The target is uridine kinase from Clostridium sp., an enzyme that phosphorylates uridine. Its site is a mostly helical surface, with a hydrophobic patch bordered by serines and charged side chains.

Target sequence: MSESINKTTLSCKTNPAYKNYFQIFSHIDELLRANKTVTIAIEGPSGSGKSSLASIIKSIYDCNVFHMDDFFLSNDAKTKERLSEPGGNVDYFRFKKEVSDNLKLDKPFRYQLFSCKLGELTDFVCVSPKNLNIIEGVYSLHPTFDNIYDLKIFLSIDEENQLNRILKRNGEFMLQRFKNEWIPLENNYFTKLNISSKCDLVIMTQ

Starting minibinder, 79 residues: NEKEAEKILKKLAYLVLKLIRKYRNKEKFDEEDLEELQKLLAEFKRAKPYIDDEELKEQFGIVEALAEYMTEIIIEELR

Co-folded model of the target and the binder:
């Protein structure tokens, strides 16, 4: 290889977050070698890049991806008292019953989608069993089902970058709803249940 | 178009995974590894301006940075 290296190629080498991403793939490969079924959590605040990381993993591994956003409580079940629970806005019993209890049974199953737009349950998704399962989303480490994971990843983001990403992705009206309703619920969950300290890898994203 | 960009993203992600496995298995890199990575990364960067979707832009950023990190590792090992 020649002595001449493009200066642009070398300028990115100092970002420590990408060393941690590198380690994720090594961990997945090691776990798959040692276990028939591997289940991974990708946890972190809205806007931290959880779905993007899950999509990259899905593009290169044969895996199932489950989104916690599909498991929010229907509007008729959202009480002030329920929402005061850390993680209370997720239907954690439905996730346990429809997903987590089925992951190691090596047979097809289905789960029902929650539509944030409609505020209610909608269609079913049929799942074929696979050796790798990714669960991504806020509330992935809810205590009701947090014992299923072989690897737990937390994507951290500072508030300014979080709000900027939400603005770009969802627009100004949705940003206000995130700021006033969903981010406070997420932060209460992260703080009260010490979520990031339970993770094997913590990645500061930007 | 964005469909072509997704195809290039997948190709680069696969190549990076292959090279990560090679590195973990303590296999030596050669100049063909570097040339293949640099060629695909250049193609990847040319696709980048045609992406409008914010989630796809995020994915491109992650894979690009991984590829550049892997490039650094290979260059250091070839010296």
């Amino acid at each position: 290889m020649s002595e001449s290296i493009n200066k642009t190629t070398l300028s990115c080498k100092t970002n420590p977050a990408y060393k941690n991403y590198f380690q994720i793939f090594s961990h997945i490969d090691e776990l798959l070698r040692a276990n028939k079924t591997v289940t991974i959590a990708i946890e972190g605040p809205s806007g931290s890049g959880k779905s993007s990381l899950a999509s990259i993993i899905k593009s290169i591994y044969d895996c199932n991806v489950f989104h916690m956003d599909d498991f929010f409580l229907s509007n008729d079940a959202k009480t002030k008292e329920r929402l005061s629970e850390p993680g209370g806005n997720v239907d954690y019993f439905r996730f346990k019953k429809e997903v987590s209890d089925n992951l190691k049974l090596d047979k097809p199953f289905r789960y029902q989608l929650f539509s944030c737009k409609l505020g209610e349950l909608t269609d079913f998704v049929c799942v074929s069993p696979k050796n790798l399962n990714i669960i991504e989303g806020v509330y992935s480490l809810h205590p009701t089902f947090d014992n299923i994971y072989d690897l737990k990843i937390f994507l951290s983001i500072d508030e300014e970058n979080q709000l900027n990403r939400i603005l770009k992705r969802n627009g100004e009206f949705m940003l206000q709803r995130f700021k006033n309703e969903w981010i406070p619920l997420e932060n209460n969950y992260f703080t009260k249940l010490n979520i990031s300290s339970k993770c094997d890898l913590v990645i500061m994203t930007q | 178009n964005e469909k072509e960009a997704e195809k290039i993203l997948k190709k680069l992600a696969y190549l990076v995974l292959k090279l990560i496995r090679k590195y973990r298995n303590k296999e030596k890199f050669d100049e063909e590894d570097l040339e293949e990575l640099q060629k695909l990364l250049a193609e990847f960067k040319r696709a980048k301006p045609y992406i409008d979707d914010e989630e796809l832009k995020e994915q491109f950023g992650i894979v690009e940075a991984l590829a550049e990190y892997m490039t650094e590792i290979i260059i250091e090992e070839l010296r």

All structures and binding outcomes here are predictions from modelled interfaces, with nothing measured. Names such as F22 always denote target residues, while binder residues go by position. Each candidate is built from the working design, the best so far, which stays in place unless a replacement is stated.

## Candidate 1

Imagine A to F at position 13, which grazes S59 and I60, and E to Q at position 35, which grazes M1. How does affinity compare?

Predicted affinity is much lower. Phenylalanine lies against F25, I56 and I60, while glutamine makes no lasting contact. Position 20 loses F25, so the added bulk may disturb neighbouring packing.

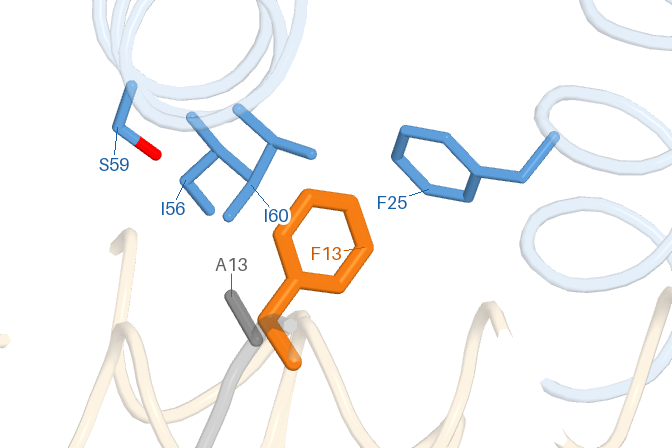
A to F at position 13 with F25, I56, S59 and I60, showing the old side chain gray, the new one orange and target residues blue. Here and below, any dashes link polar atoms that lie close in one sampled model; the text follows the consensus of the predictions, so the two can differ.

## Candidate 2

Take I to S at position 20 (against F22 and F25), R to L at position 21 (salt-bridged to D29) and Q to D at position 59 (against S52 and I56). Stronger or weaker?

Much weaker, by prediction, with no reliable placement of the binder. Removing hydrophobic packing and a salt bridge together may be responsible.

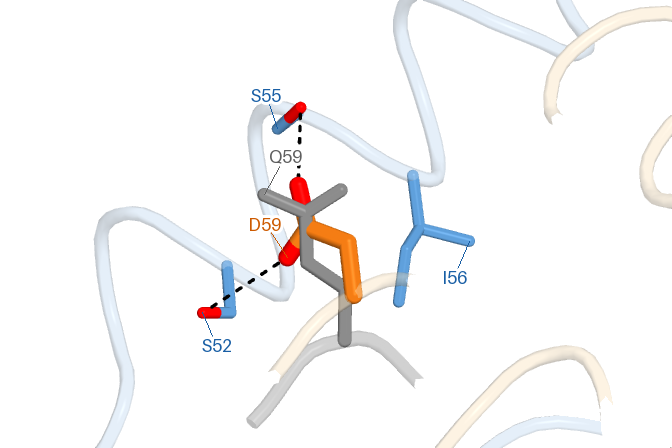
Q to D at position 59 with S52, S55 and I56.

## Candidate 3

Position 58 hydrogen-bonds to S52 and pairs with R165 and R169; position 75 brushes I5. Does E to D at position 58, with I to L at position 75, affect binding?

Not appreciably, in the model. Aspartate keeps only the R165 salt bridge, and leucine has no stable contact. Retaining the negative charge may be enough.

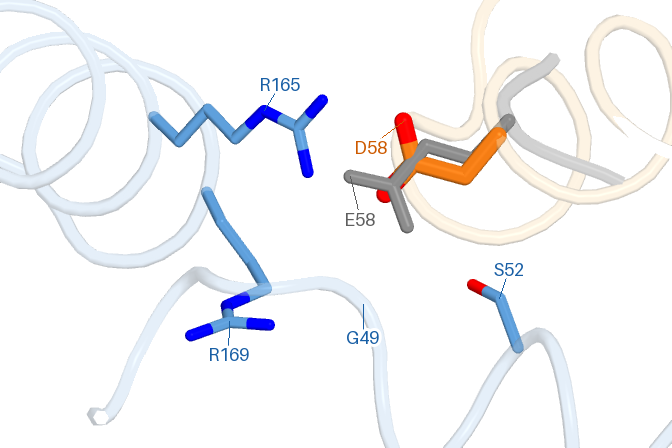
E to D at position 58 with G49, S52, R165 and R169.

## Candidate 4

Which way does affinity shift with I to V at position 20 (against F22 and F25), A to G at position 65 (against Y18) and E to Q at position 72 (grazing K13)?

Predicted affinity rises, and this becomes the working design. Valine keeps F22, glycine only skims Y18, and glutamine has no regular partner. Position 16 gains F22 and position 66 gains Y18, though positions 21, 23 and 73 lose some packing. Smaller side chains may let the helices settle better, but no single mutation can be credited.

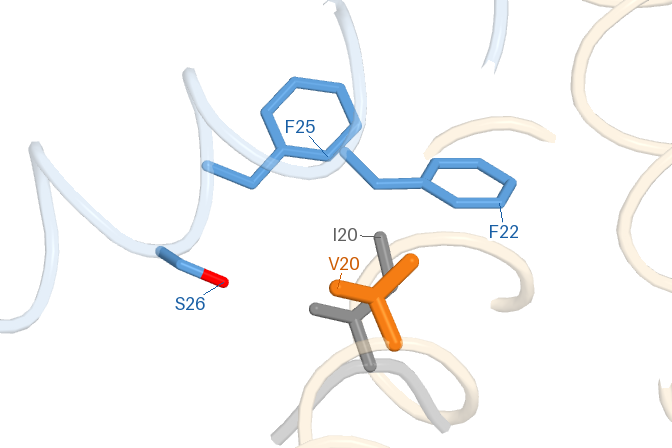
I to V at position 20 with F22, F25 and S26.

## Candidate 5

Consider Y to I at position 14 (against I60) and Q to L at position 59 (against S52, S55 and I56). Is binding tighter or looser?

It is predicted to be far looser. Isoleucine merely brushes S59, leucine loses S52, and position 66 leaves F25. Glutamine's polar amide probably suits the serines better than leucine does.

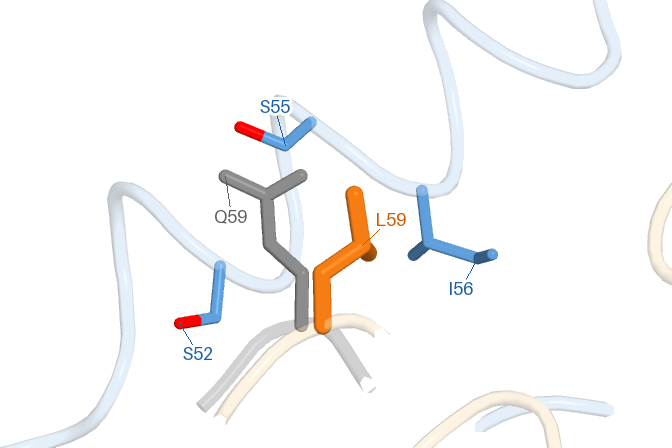
Q to L at position 59 with S52, S55 and I56.

## Candidate 6

What is the verdict on V to N at position 20 (against F22) with Q to L at position 59 (against S52, S55 and I56)?

Strongly unfavourable for predicted binding. Asparagine keeps F22 and hydrogen-bonds to S26, but leucine again loses S52. The new bond apparently cannot offset a polar group beside an aromatic ring and a hydrophobic one among serines.

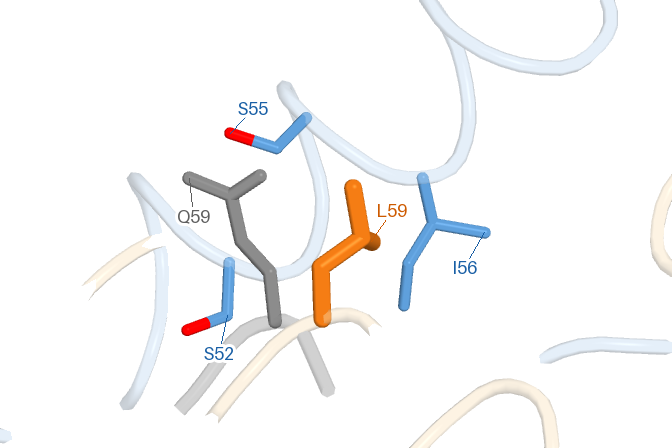
Q to L at position 59 with S52, S55 and I56.

## Candidate 7

Picture A to I at position 13 (grazing I56, S59 and I60) and V to K at position 16 (against F22). How does affinity compare with the working design's?

Computed affinity is much lower, and no dependable pose emerges. Crowding at position 13 or a charge beside F22 could each explain it.

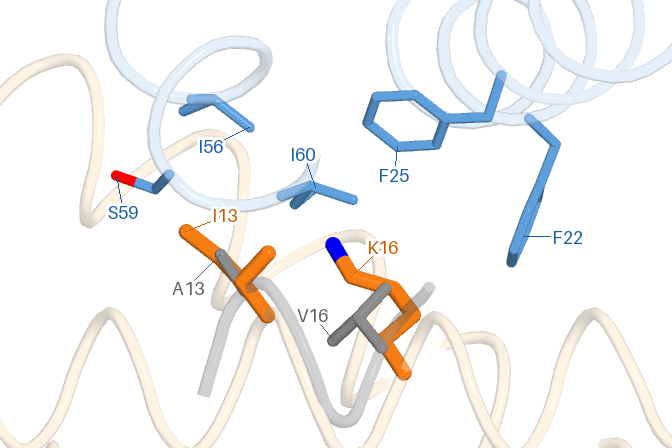
V to K at position 16 and A to I at position 13 with F22, F25, I56, S59 and I60.

## Candidate 8

Combine E to R at position 54 (against K168 and R169), E to A at position 58 (hydrogen-bonded to S52) and Q to L at position 59 (against S52, S55 and I56). Stronger or weaker?

Far weaker in the model, which cannot place the binder confidently. Removing two acids and adding arginine near a positive patch plausibly causes repulsion.

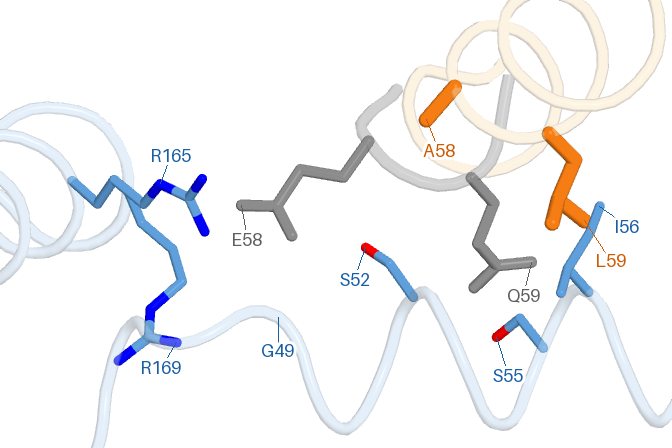
Q to L at position 59 and E to A at position 58 with S52, S55, I56, R165 and R169.

## Candidate 9

Does binding respond to E to F at position 55 (hydrogen-bonded to S51) with L to M at position 66 (against Y18, Y21, F22 and F25)?

It seems to: predicted binding improves, and both mutations join the working design. Phenylalanine covers S51, S52 and S55, while methionine retains Y21, F22 and F25. The arginine at position 24 switches its salt bridge from D29 to E30 and bonds to the S26 backbone. The ring's broad surface, methionine's flexibility or both may help.

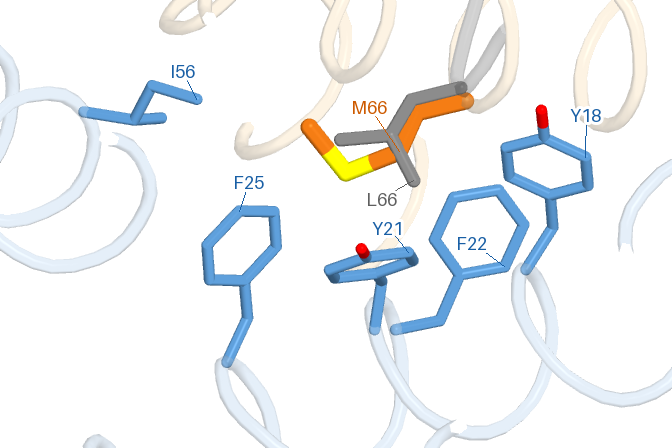
L to M at position 66 with Y18, Y21, F22, F25 and I56.

## Candidate 10

Take V to T at position 20 (against F22), R to Q at position 24 (bonded to S26, paired with E30) and E to Q at position 58 (bonded to S52, paired with R165 and R169). Which way does affinity move?

Downward, by prediction. Threonine only skims F22, F25 and S26. The glutamines hydrogen-bond to S26 and S52 but cannot form salt bridges, suggesting that charge adds something hydrogen bonding does not.

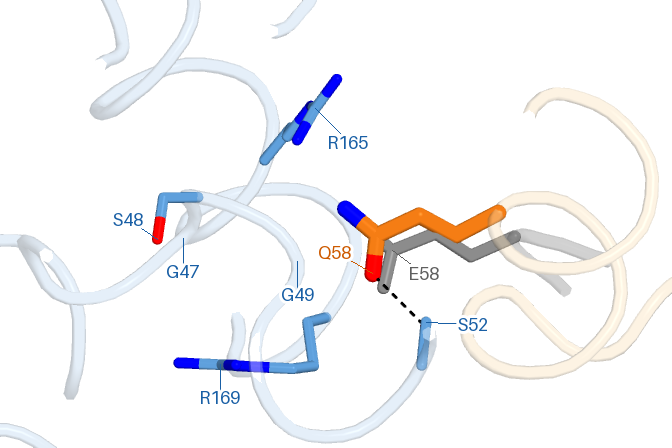
E to Q at position 58 with S52, R165 and R169.

## Candidate 11

Is binding tighter or looser with A to M at position 13 (grazing I56, S59 and I60), Y to D at position 69 (against Y18, K19 and F22) and I to L at position 73 (against F22)?

Modelled binding is much looser. Methionine reaches F25, I56 and I60, aspartate loses K19, and leucine slips off F22. Likely costs are crowding and a charge replacing a ring on the aromatic patch.

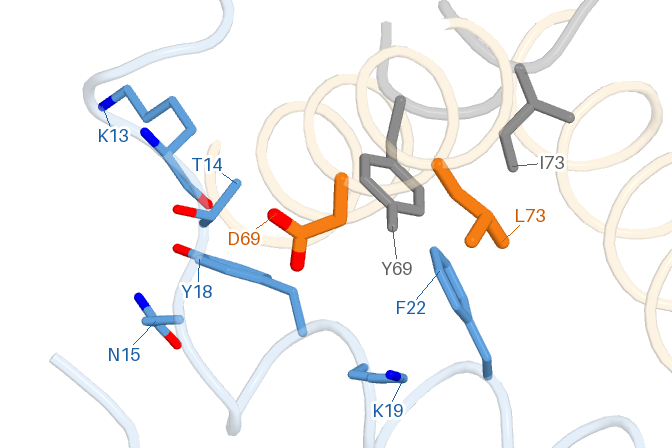
Y to D at position 69 and I to L at position 73 with Y18, K19 and F22.

## Candidate 12

What is the verdict on Y to K at position 14 (against I60) and E to K at position 35 (without a regular partner)?

Neutral: predicted binding is about the same. Position 14 still rests on I60, perhaps because lysine's long hydrocarbon stem substitutes for the ring. Position 35 stays free, and position 24 trades E30 for D29.

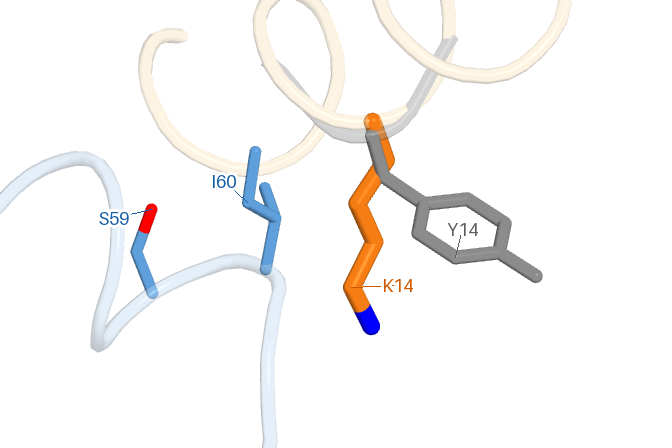
Y to K at position 14 with S59 and I60.

## Candidate 13

Imagine Y to M at position 14 (against I60), R to L at position 21 (salt-bridged to D29) and Y to K at position 69 (against Y18, K19 and F22). How does affinity compare?

Expected affinity is far lower, and the pose is uncertain. Leucine cannot pair with D29, and the new lysine may repel K19.

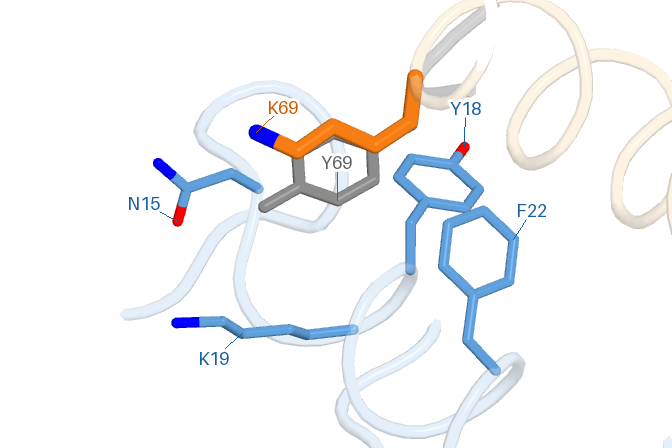
Y to K at position 69 with N15, Y18, K19 and F22, the variant overlaid on the earlier design's pose.

## Candidate 14

Consider K to A at position 10 (against S59), R to Q at position 24 (engaging S26 and E30) and G to S at position 65 (grazing Y18). Stronger or weaker?

Much weaker, as computed, and the binder sits differently. Alanine meets Y21 and F25, glutamine bonds to N6, and serine has no lasting contact. Losing peripheral anchors may permit the shift.

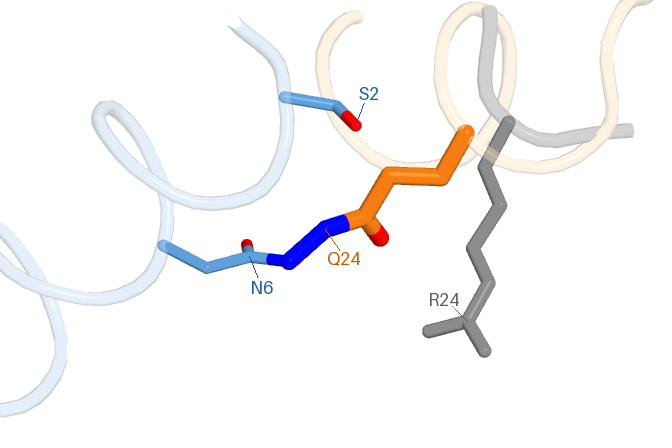
R to Q at position 24 with S2 and N6, the old binder overlaid on the new pose.

## Candidate 15

Does R to V at position 21 (salt-bridged to D29), with E to Q at position 54 (against K168), affect binding?

It seems to: predicted binding weakens sharply. Valine touches D29 without pairing charges, glutamine moves to R169, and position 24 loses S26. Poorer charge matching at both edges is a plausible cause.

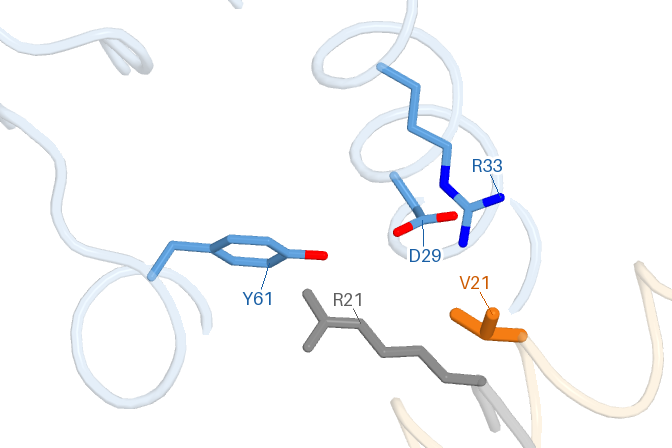
R to V at position 21 with D29, R33 and Y61.

## Candidate 16

Where does affinity go with K to A at position 10 (against S59) and Y to L at position 69 (against Y18, K19 and F22)?

Steeply downward, in the model. The binder relocates, putting alanine on Y21 and F25 and leucine on I5. Both candidates with this alanine change pose, hinting that the lysine helps orient the binder.

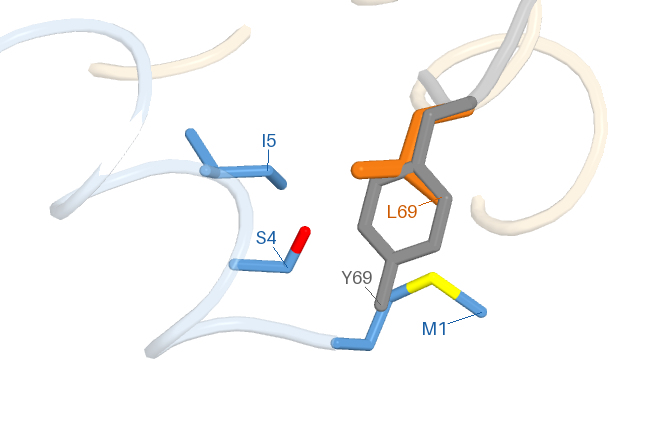
Y to L at position 69 with M1, S4 and I5, the old binder overlaid on the new pose.

## Candidate 17

Take A to P at position 13 (grazing I56, S59 and I60) and R to L at position 24 (engaging S26 and E30). Tighter or looser?

Looser, by prediction. Proline rests on I60, while leucine touches S26 but loses the hydrogen bond and the E30 salt bridge. Those losses may matter, and proline may strain the helix.

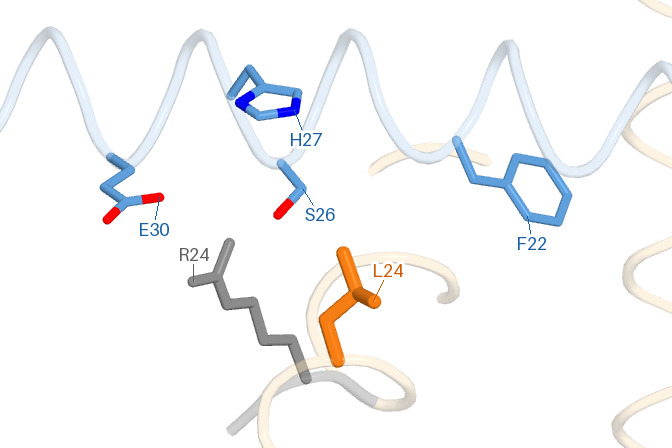
R to L at position 24 with F22, S26, H27 and E30.

## Candidate 18

What is the verdict on E to R at position 54 (against K168) and I to T at position 62 (against Y21 and I56)?

Very unfavourable for computed binding, with no trustworthy pose. Arginine probably repels K168, and the smaller, polar threonine may fit its hydrophobic neighbours poorly.

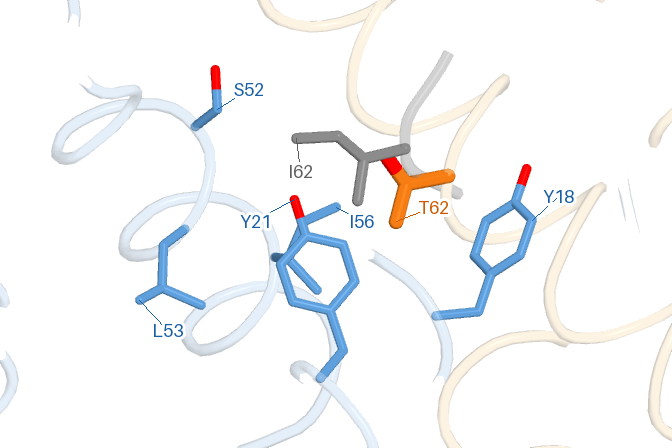
I to T at position 62 with Y18, Y21, S52, L53 and I56.

## The final design

Candidate 9 is the best overall, predicted to bind far better than the start. It carries I to V at position 20, E to F at position 55, A to G at position 65, L to M at position 66 and E to Q at position 72.

Final sequence: NEKEAEKILKKLAYLVLKLVRKYRNKEKFDEEDLEELQKLLAEFKRAKPYIDDEFLKEQFGIVEGMAEYMTQIIIEELR

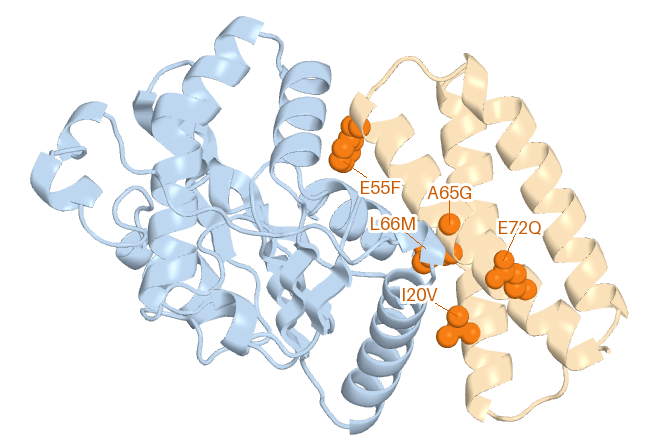
The final complex, with the target pale blue, the binder pale orange and side chains differing from the start as orange spheres.

Because mutations always come in groups, preferences at single positions are inferences. The predictions favour a hydrophobic face on the binder's first and third helices: positions 16, 20, 66, 69, 70 and 73 around F22, position 17 on F25, I60 and Y61, and positions 62 and 63 on I56. They favour small alanine at position 13, tyrosine at 69, and phenylalanine at 55 and glutamine at 59 beside the target's serines.

At the edges, they favour lysine at position 10, arginines at 21 and 24 facing D29 and E30, and acids at 54 and 58 facing R165, K168 and R169. They disfavour bulk or proline at position 13, polar replacements at 16, 20 and 62, a charge at 69, and neutralising or reversing those edge charges.